# Editing a minibinder against UPF0235 protein A3G31_00635

Our target was the bacterial UPF0235 protein A3G31_00635: MQKTLLKIKVTPRSSKNEVKELSDGVLRIRLTSPPTEGKANEHLVKFLAEIFNIKKSDIRIVSGFKSREKLVEISAKSIQIPTIKKV

We started from this minibinder: QNIDSYYDFKPKPPLRPEKGLKLTKEELEVTEEYEFYLRFYKNKLERMKNAKVKPSLSEVGRTMLQYIIVYQQFEKFVKEIEKRARLRAAQQ

Predicted structure:
């Protein structure tokens, strides 16, 4: 079973939902949601499901529930990731 | 809608191994493999952005996710091989 962790930093109370930047190993996302931790997490999962065209059930926040910096697990089997040789 | 995130997606170049570190042949080969896939997905996203016929949301979303995953895997790999190279140098 393929499960992948994404490092995400969320900025709430933005003018629109967007992927702002991918740099330093972090995917930076702006959300219109209020900063309330439960609301921001709900909005994040909804937004990721929409932009990646995967189910909300394929997305799970595994750490950073109260933090802007989050680890998010993606378990969508339909996404094929290349197998890169290990060293 | 959320397709606008695709047009705004402009990733910074990923971290590359520090120039001058002595990497093994296998470490160099894997670095090149990561760089190949990063170029492949980035170029695919650029072709979709410039396409005359709008790409499907499924294709755009899949390609964005593939790029992000490989990007983050590569940066973890670079940090690990730099650590190994510095340890090898320190043991001489």
């Amino acid at each position: 079973m393929q499960k992948t962790l994404l490092k995400i930093k969320v900025t709430p109370r933005s003018s629109k939902n967007e992927v702002k930047e991918l740099s330093d190993g972090v995917l930076r996302i702006r959300l219109t949601s209020p900063p309330t931790e439960g609301k921001a997490n709900e909005h994040l999962v909804k937004f990721l499901a929409e932009i990646f065209n995967i189910k909300k059930s394929d997305i799970r926040i595994v750490s950073g529930f109260k933090s802007r910096e989050k680890l998010v697990e993606i378990s969508a089997k339909s996404i094929q990731i290349p197998t890169i040789k290990k060293v | 809608q959320n397709i606008d995130s695709y047009y705004d997606f402009k990733p910074k170049p990923p971290l590359r191994p520090e120039k001058g570190l002595k990497l093994t042949k296998e470490e160099l080969e894997v670095t090149e493999e990561y760089e190949f896939y990063l170029r492949f997905y980035k170029n695919k996203l650029e072709r979709m952005k410039n396409a005359k016929v709008k790409p499907s949301l499924s294709e755009v979303g899949r390609t964005m996710l593939q790029y992000i995953i490989v990007y983050q895997q590569f940066e973890k790999f670079v940090k690990e091989i730099e650590k190994r190279a510095r340890l090898r140098a320190a043991q001489q």

The structures and binding effects you'll meet here were all predicted by computation, and none was measured.

## Step 1: E29D and I69Y

Let's talk about E29D and I69Y. Together they hurt predicted binding, so the starting sequence remained our working design. In binder helix 3, the tyrosine lay against target T4 and I81, as isoleucine had. In helix 2, shortening E29 removed a faint contact with target K85. Elsewhere, binder D8 lost its salt bridge to target K16. Perhaps a hydroxyl was unwelcome beside the target's nonpolar I81, though neither edit was tested alone.

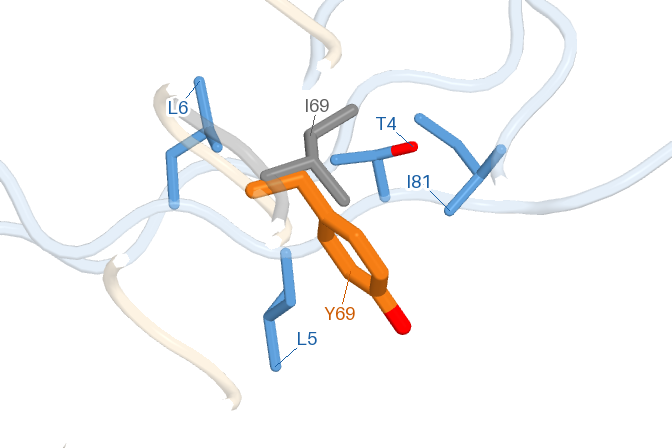
I69Y beside target T4, L5, L6 and I81, with the old side chain gray, the new one orange and target residues blue. Each close-up shows one of several predicted models, with close polar atoms joined by dashes; the discussion ignores those that don't recur across predictions.

## Step 2: R62E and Y71S

It seemed that R62E and Y71S, placed in the working design, were unfavorable to predicted binding, and both were dropped. Binder position 62 still touched target I79 despite its reversed charge. Further along helix 3, Y71 had covered target L22, whereas the small serine held no stable contact. Uncovering that leucine may have contributed.

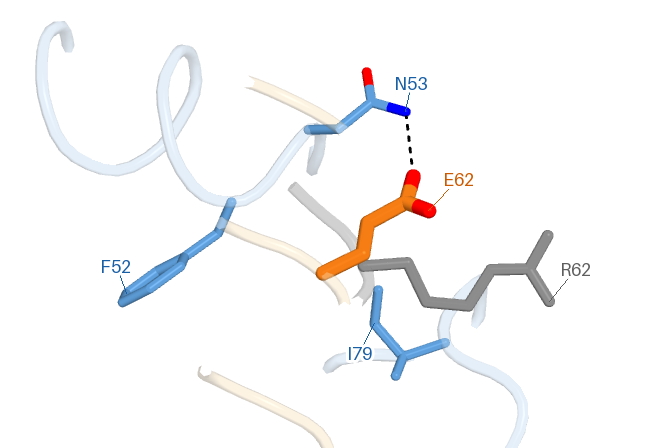
R62E with target F52, N53 and I79.

## Step 3: D8N and E75N

The binder bearing D8N and E75N outperformed the working design in the prediction and took its place. Both edits swapped an acid for a neutral amide. Binder position 8 gave up its salt bridge with target K16, but also escaped the like charge of target E18. Binder E75 had rested against target D24 and hydrogen-bonded to the backbone of target G25, while N75 simply touched that glycine. Relief from repulsion plausibly outweighed the lost bonds.

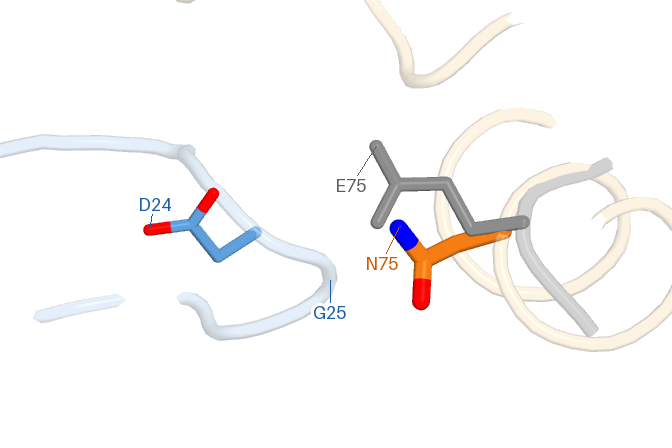
E75N with target D24 and G25.

## Step 4: Y37K and Y71D

Carrying Y37K and Y71D, the modelled complex appeared less stable than with the working design, so neither was kept. The lysine preserved helix 2's contacts with target P82 and I84. Binder Y71 had spanned target L22, S23 and G25, but aspartate reached only the leucine, probably a poor partner for a charged group.

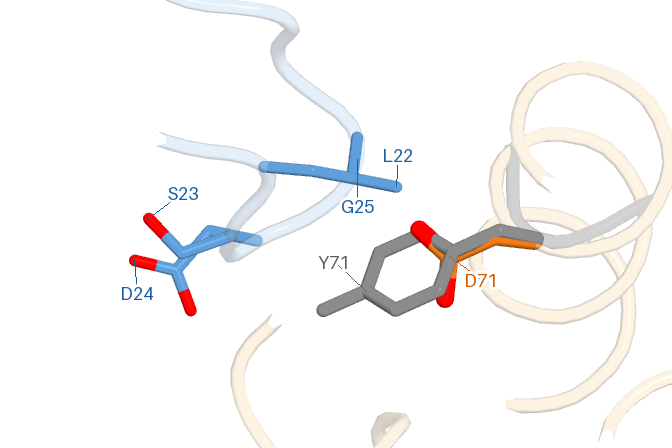
Y71D with target L22, S23, D24 and G25.

## Step 5: K12Y, E33R and G61W

K12Y, E33R and G61W versus the working design: predicted far worse, and discarded. In the binder's strand, K12 had touched target E21 and S23 and shared a backbone hydrogen bond with target L22. Tyrosine merely leaned on that leucine. Binder R33 kept the contact with target I84.

Binder G61 had scarcely met the target, whereas tryptophan pressed into its V19, I51 and F52, and binder I68 lost hold of that phenylalanine. Crowding, lost strand pairing or both could explain the result.

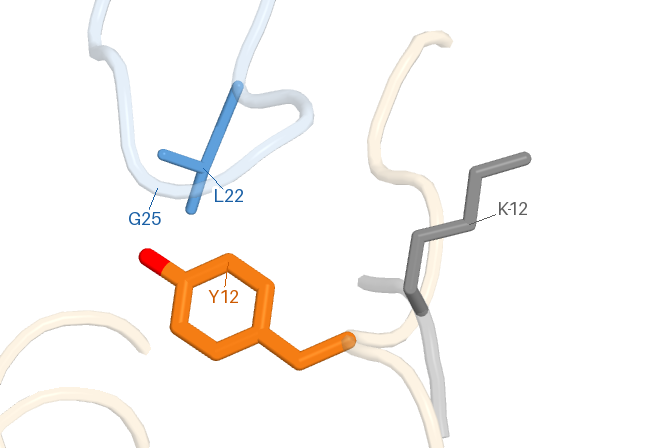
K12Y with target L22 and G25, the old binder overlaid on the new pose.

## Step 6: E27L, E33L and R62I

Now let's take E27L, E33L and R62I. They left predicted binding about the same and weren't adopted. The binder's new L27 made fuller contact with target V87, while binder V30 lost target K85. The other two edits kept their target partners, I84 and I79. The charged side chains' carbon stretches may already have supplied enough nonpolar surface.

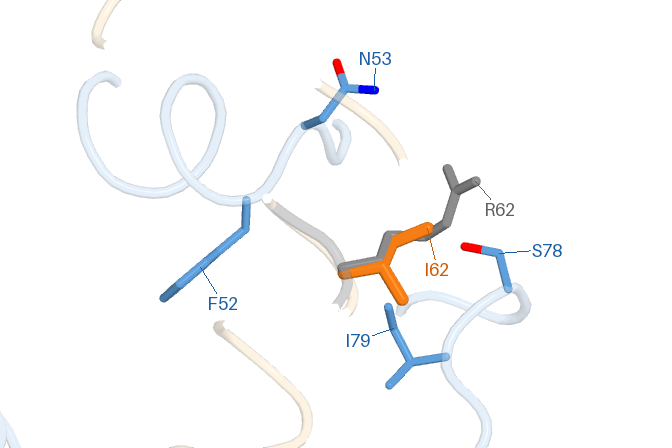
R62I with target F52, N53, S78 and I79.

## Step 7: P11D

Placed in the working design, P11D seemed favorable to predicted binding, and it was carried forward. Aspartate touched target L22 just as proline had, but next door, binder K10 gained a backbone-to-backbone hydrogen bond with that leucine. Proline's ring restricts the backbone, so removing it probably let the strands pair more fully.

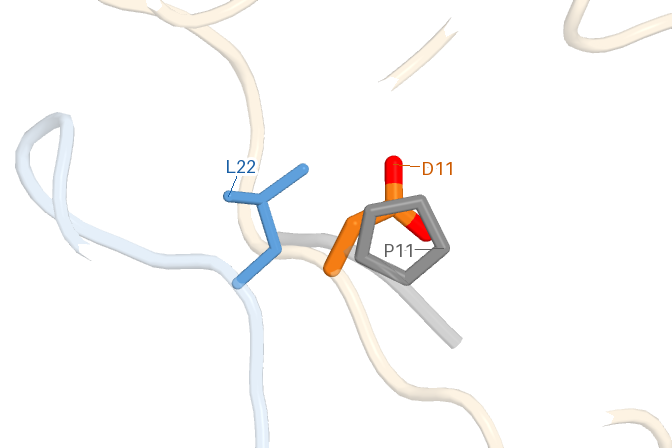
P11D with target L22.

## Step 8: I69E

The binder bearing I69E was predicted to underperform the working design by a wide margin, so isoleucine stayed. Glutamate still met target T4 and I81. Why such a cost with the same neighbors? Most likely a carboxylate had to shed water there, with no positive partner to compensate.

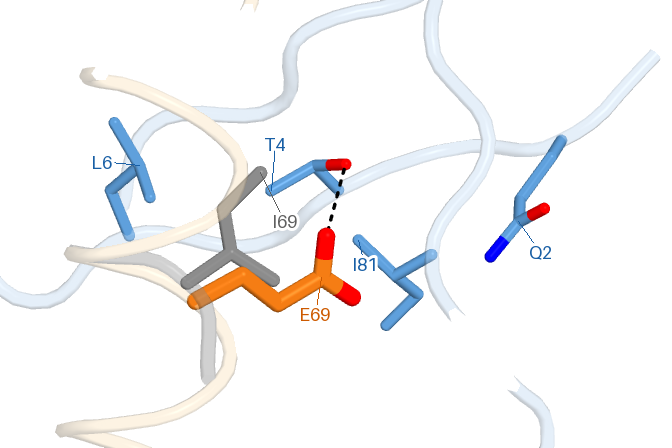
I69E with target Q2, T4, L6 and I81.

## Step 9: N75E

Carrying N75E, the computed complex appeared far less stable, and the working design kept its asparagine. The restored glutamate lost contact with target G25 and found no lasting replacement. The binder shifted, its F9 leaving target V19 and its K10 losing the hydrogen bond to target L22. This single reversal suggested that position 75 mattered in step 3, perhaps because target D24 repelled an acid there.

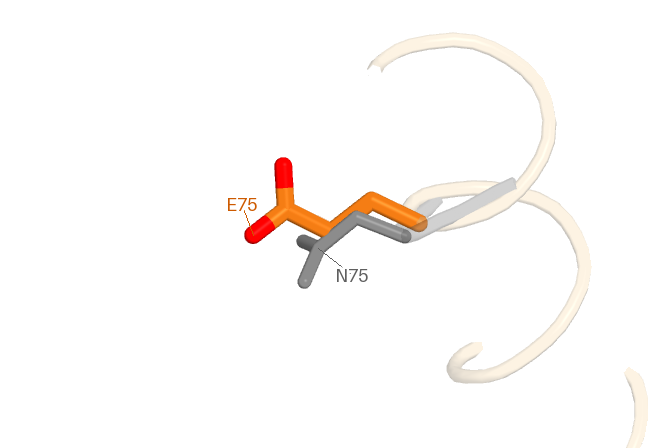
N75E, with the old binder overlaid on the new pose and no target residue near enough to draw.

## Step 10: E27L, G61F and L65W

E27L, G61F and L65W against the working design: far worse in the prediction, and not retained. The binder couldn't be placed reliably, so its new contacts can't explain the result. Previously, binder L65 had nestled against target F52 and I79, and binder G61 had grazed target I51 and F52. Since E27L, near target V87, was tolerated within step 6, crowding by the two large rings seemed the likelier cause.

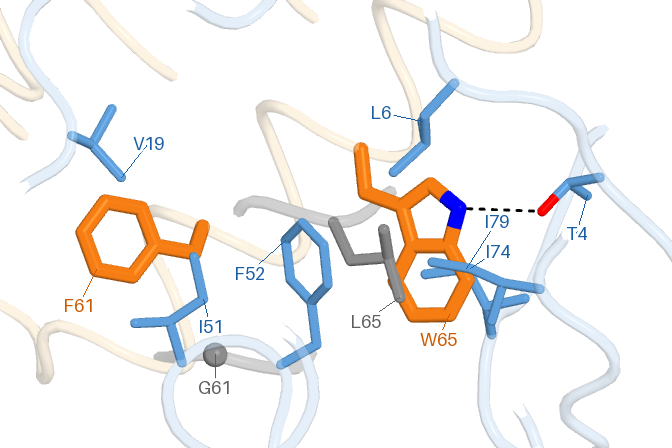
L65W and G61F with target T4, L6, V19, I51, F52, I74 and I79.

## Step 11: S5F, I68Q and F77Y

Let's turn to S5F, I68Q and F77Y. They badly hurt predicted binding and were set aside. Again, no trustworthy arrangement emerged. Binder I68 had sat among target L22, L27 and F52, an oily patch unlikely to welcome glutamine. But binder S5 had skimmed the target around V19 and I51, and binder F77 had rested on target V87, so added bulk or polarity there could share the blame.

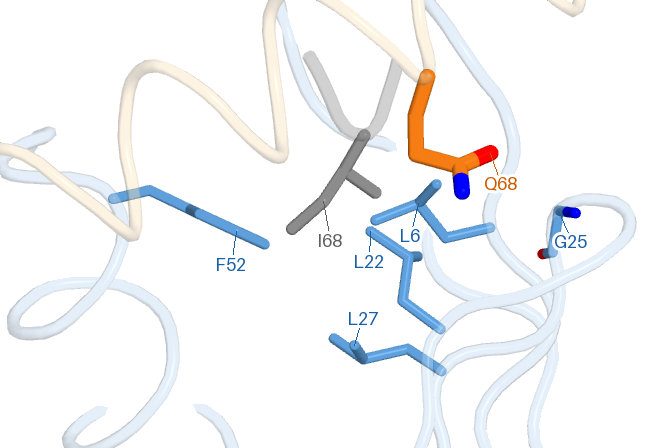
I68Q with target L6, L22, G25, L27 and F52.

## Step 12: Y6F, V30T and Q91N

It seemed that Y6F, V30T and Q91N favored predicted binding, and all three joined the working design. Binder V30 had touched target K85 and V87. Threonine, similar in shape but bearing a hydroxyl, kept the valine contact and hydrogen-bonded to the lysine's backbone. Binder M64 and L65 also picked up target F52 and I74, respectively. Positions 6 and 91 made no consistent target contact before or after, which points toward V30T without isolating it.

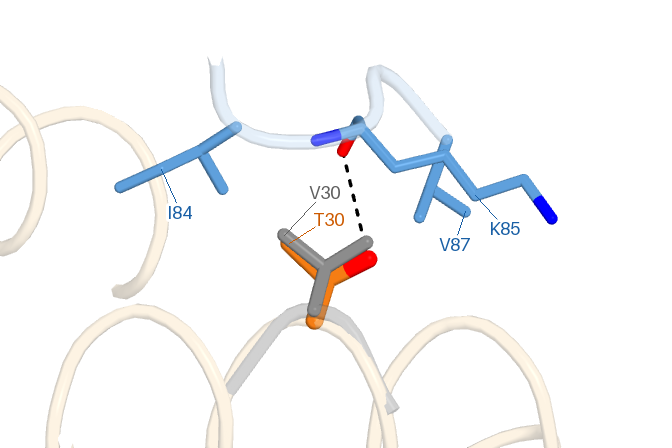
V30T with target I84, K85 and V87.

## Step 13: Y71W

The binder bearing Y71W underperformed the working design in the prediction, so tyrosine remained. Tryptophan kept target L22 and G25 and added target S23. Elsewhere, however, binder S5, K12 and L65 lost target I51, E21 and I74, respectively. The larger ring may have gained local contact at the expense of the overall fit.

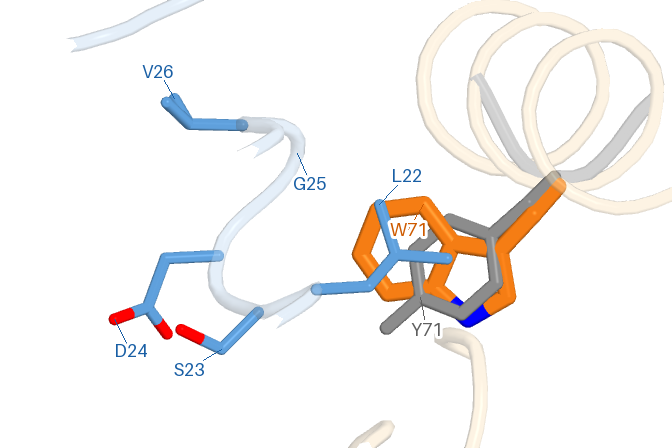
Y71W with target L22, S23, D24, G25 and V26.

## Step 14: Y71K, N75E and A89K

Carrying Y71K, N75E and A89K, the modelled complex appeared less stable, and the working design stood. Binder position 71 let go of target L22 and G25, position 75 also left that glycine, and position 89 stayed out of contact. The binder moved, pairing its N8 backbone with target K20 while its F9 left target V19. N75E had already hurt alone, so we can't assign the loss to either lysine.

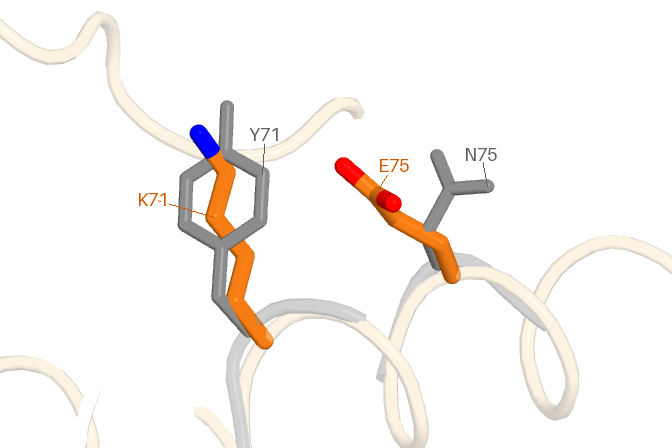
Y71K and N75E, with the old binder overlaid on the new pose and no target residue near enough to draw.

## Step 15: D11V and Y71K

D11V and Y71K, compared with the working design: computed to be far worse, and left behind. Both positions had touched target L22. Now the valine only brushed target E21, and the lysine formed a salt bridge with it. The binder's strand slipped too, its K10 backbone bonding to target E21 instead of L22. The new salt bridge apparently couldn't repay the contacts lost around that leucine.

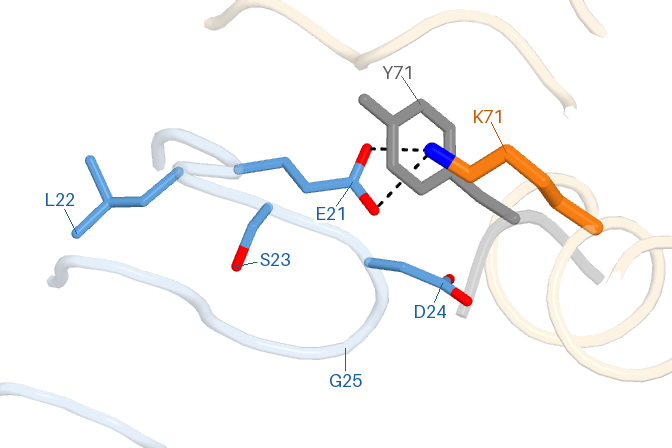
Y71K with target E21, L22, S23, D24 and G25.

## Step 16: I69F

Let's talk about I69F. It left predicted binding essentially unchanged, and the working design kept isoleucine. Phenylalanine met the same target residues, T4 and I81. A ring evidently fitted, which suggests that polarity, more than size, troubled the earlier tyrosine and glutamate.

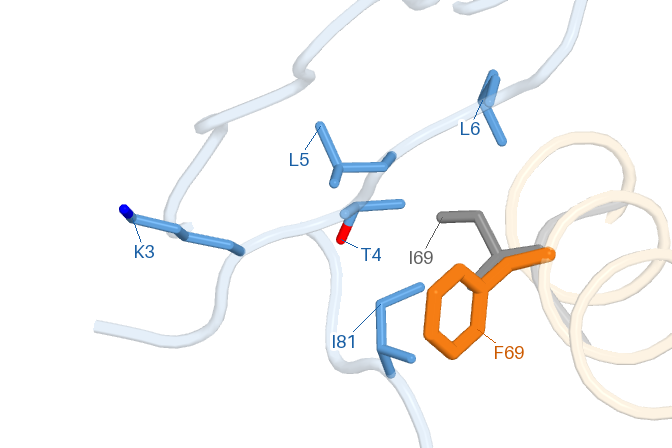
I69F with target K3, T4, L5, L6 and I81.

## The resulting design

The best design overall came from step 12 and carried Y6F, D8N, P11D, V30T, E75N and Q91N. It was predicted to bind far better than the start, with a confidently modelled interface.

Here is its sequence: QNIDSFYNFKDKPPLRPEKGLKLTKEELETTEEYEFYLRFYKNKLERMKNAKVKPSLSEVGRTMLQYIIVYQQFNKFVKEIEKRARLRAANQ

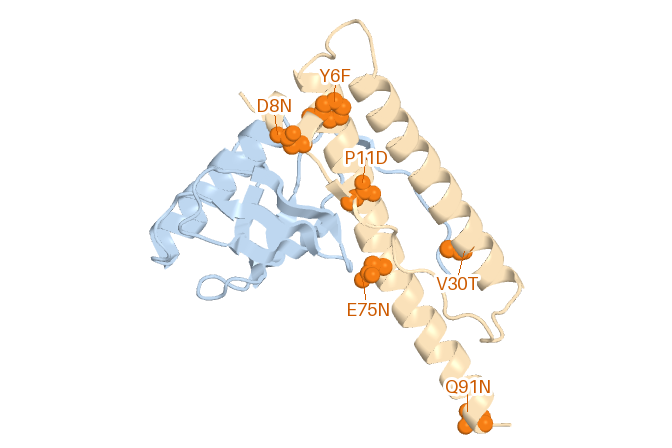
The whole final complex, with the target pale blue, the binder pale orange and side chains that differ from the start as orange spheres.

## What this target wants from a binder

So what should you take away? The predictions favored a nonpolar face on binder helix 3: M64, L65 and I68 around target F52, and isoleucine or phenylalanine at 69 against target T4 and I81. Binder Q66 and Q72 flanked these with hydrogen bonds to the target's backbone.

Around target L22, they favored binder F9, tyrosine at 71, and a strand paired through K10 and K12, with aspartate rather than proline between them. Along binder helix 2, tyrosines covered target P82 and I84, and threonine at 30 supplied a hydrogen bond.

They argued against an acid at binder position 69 or 75, the latter doing better as neutral asparagine, and against tryptophan at 71. With less certainty, because those edits came in groups, they also disfavored small or charged residues at 71, large rings at 12, 61 and 65, and a polar residue at 68.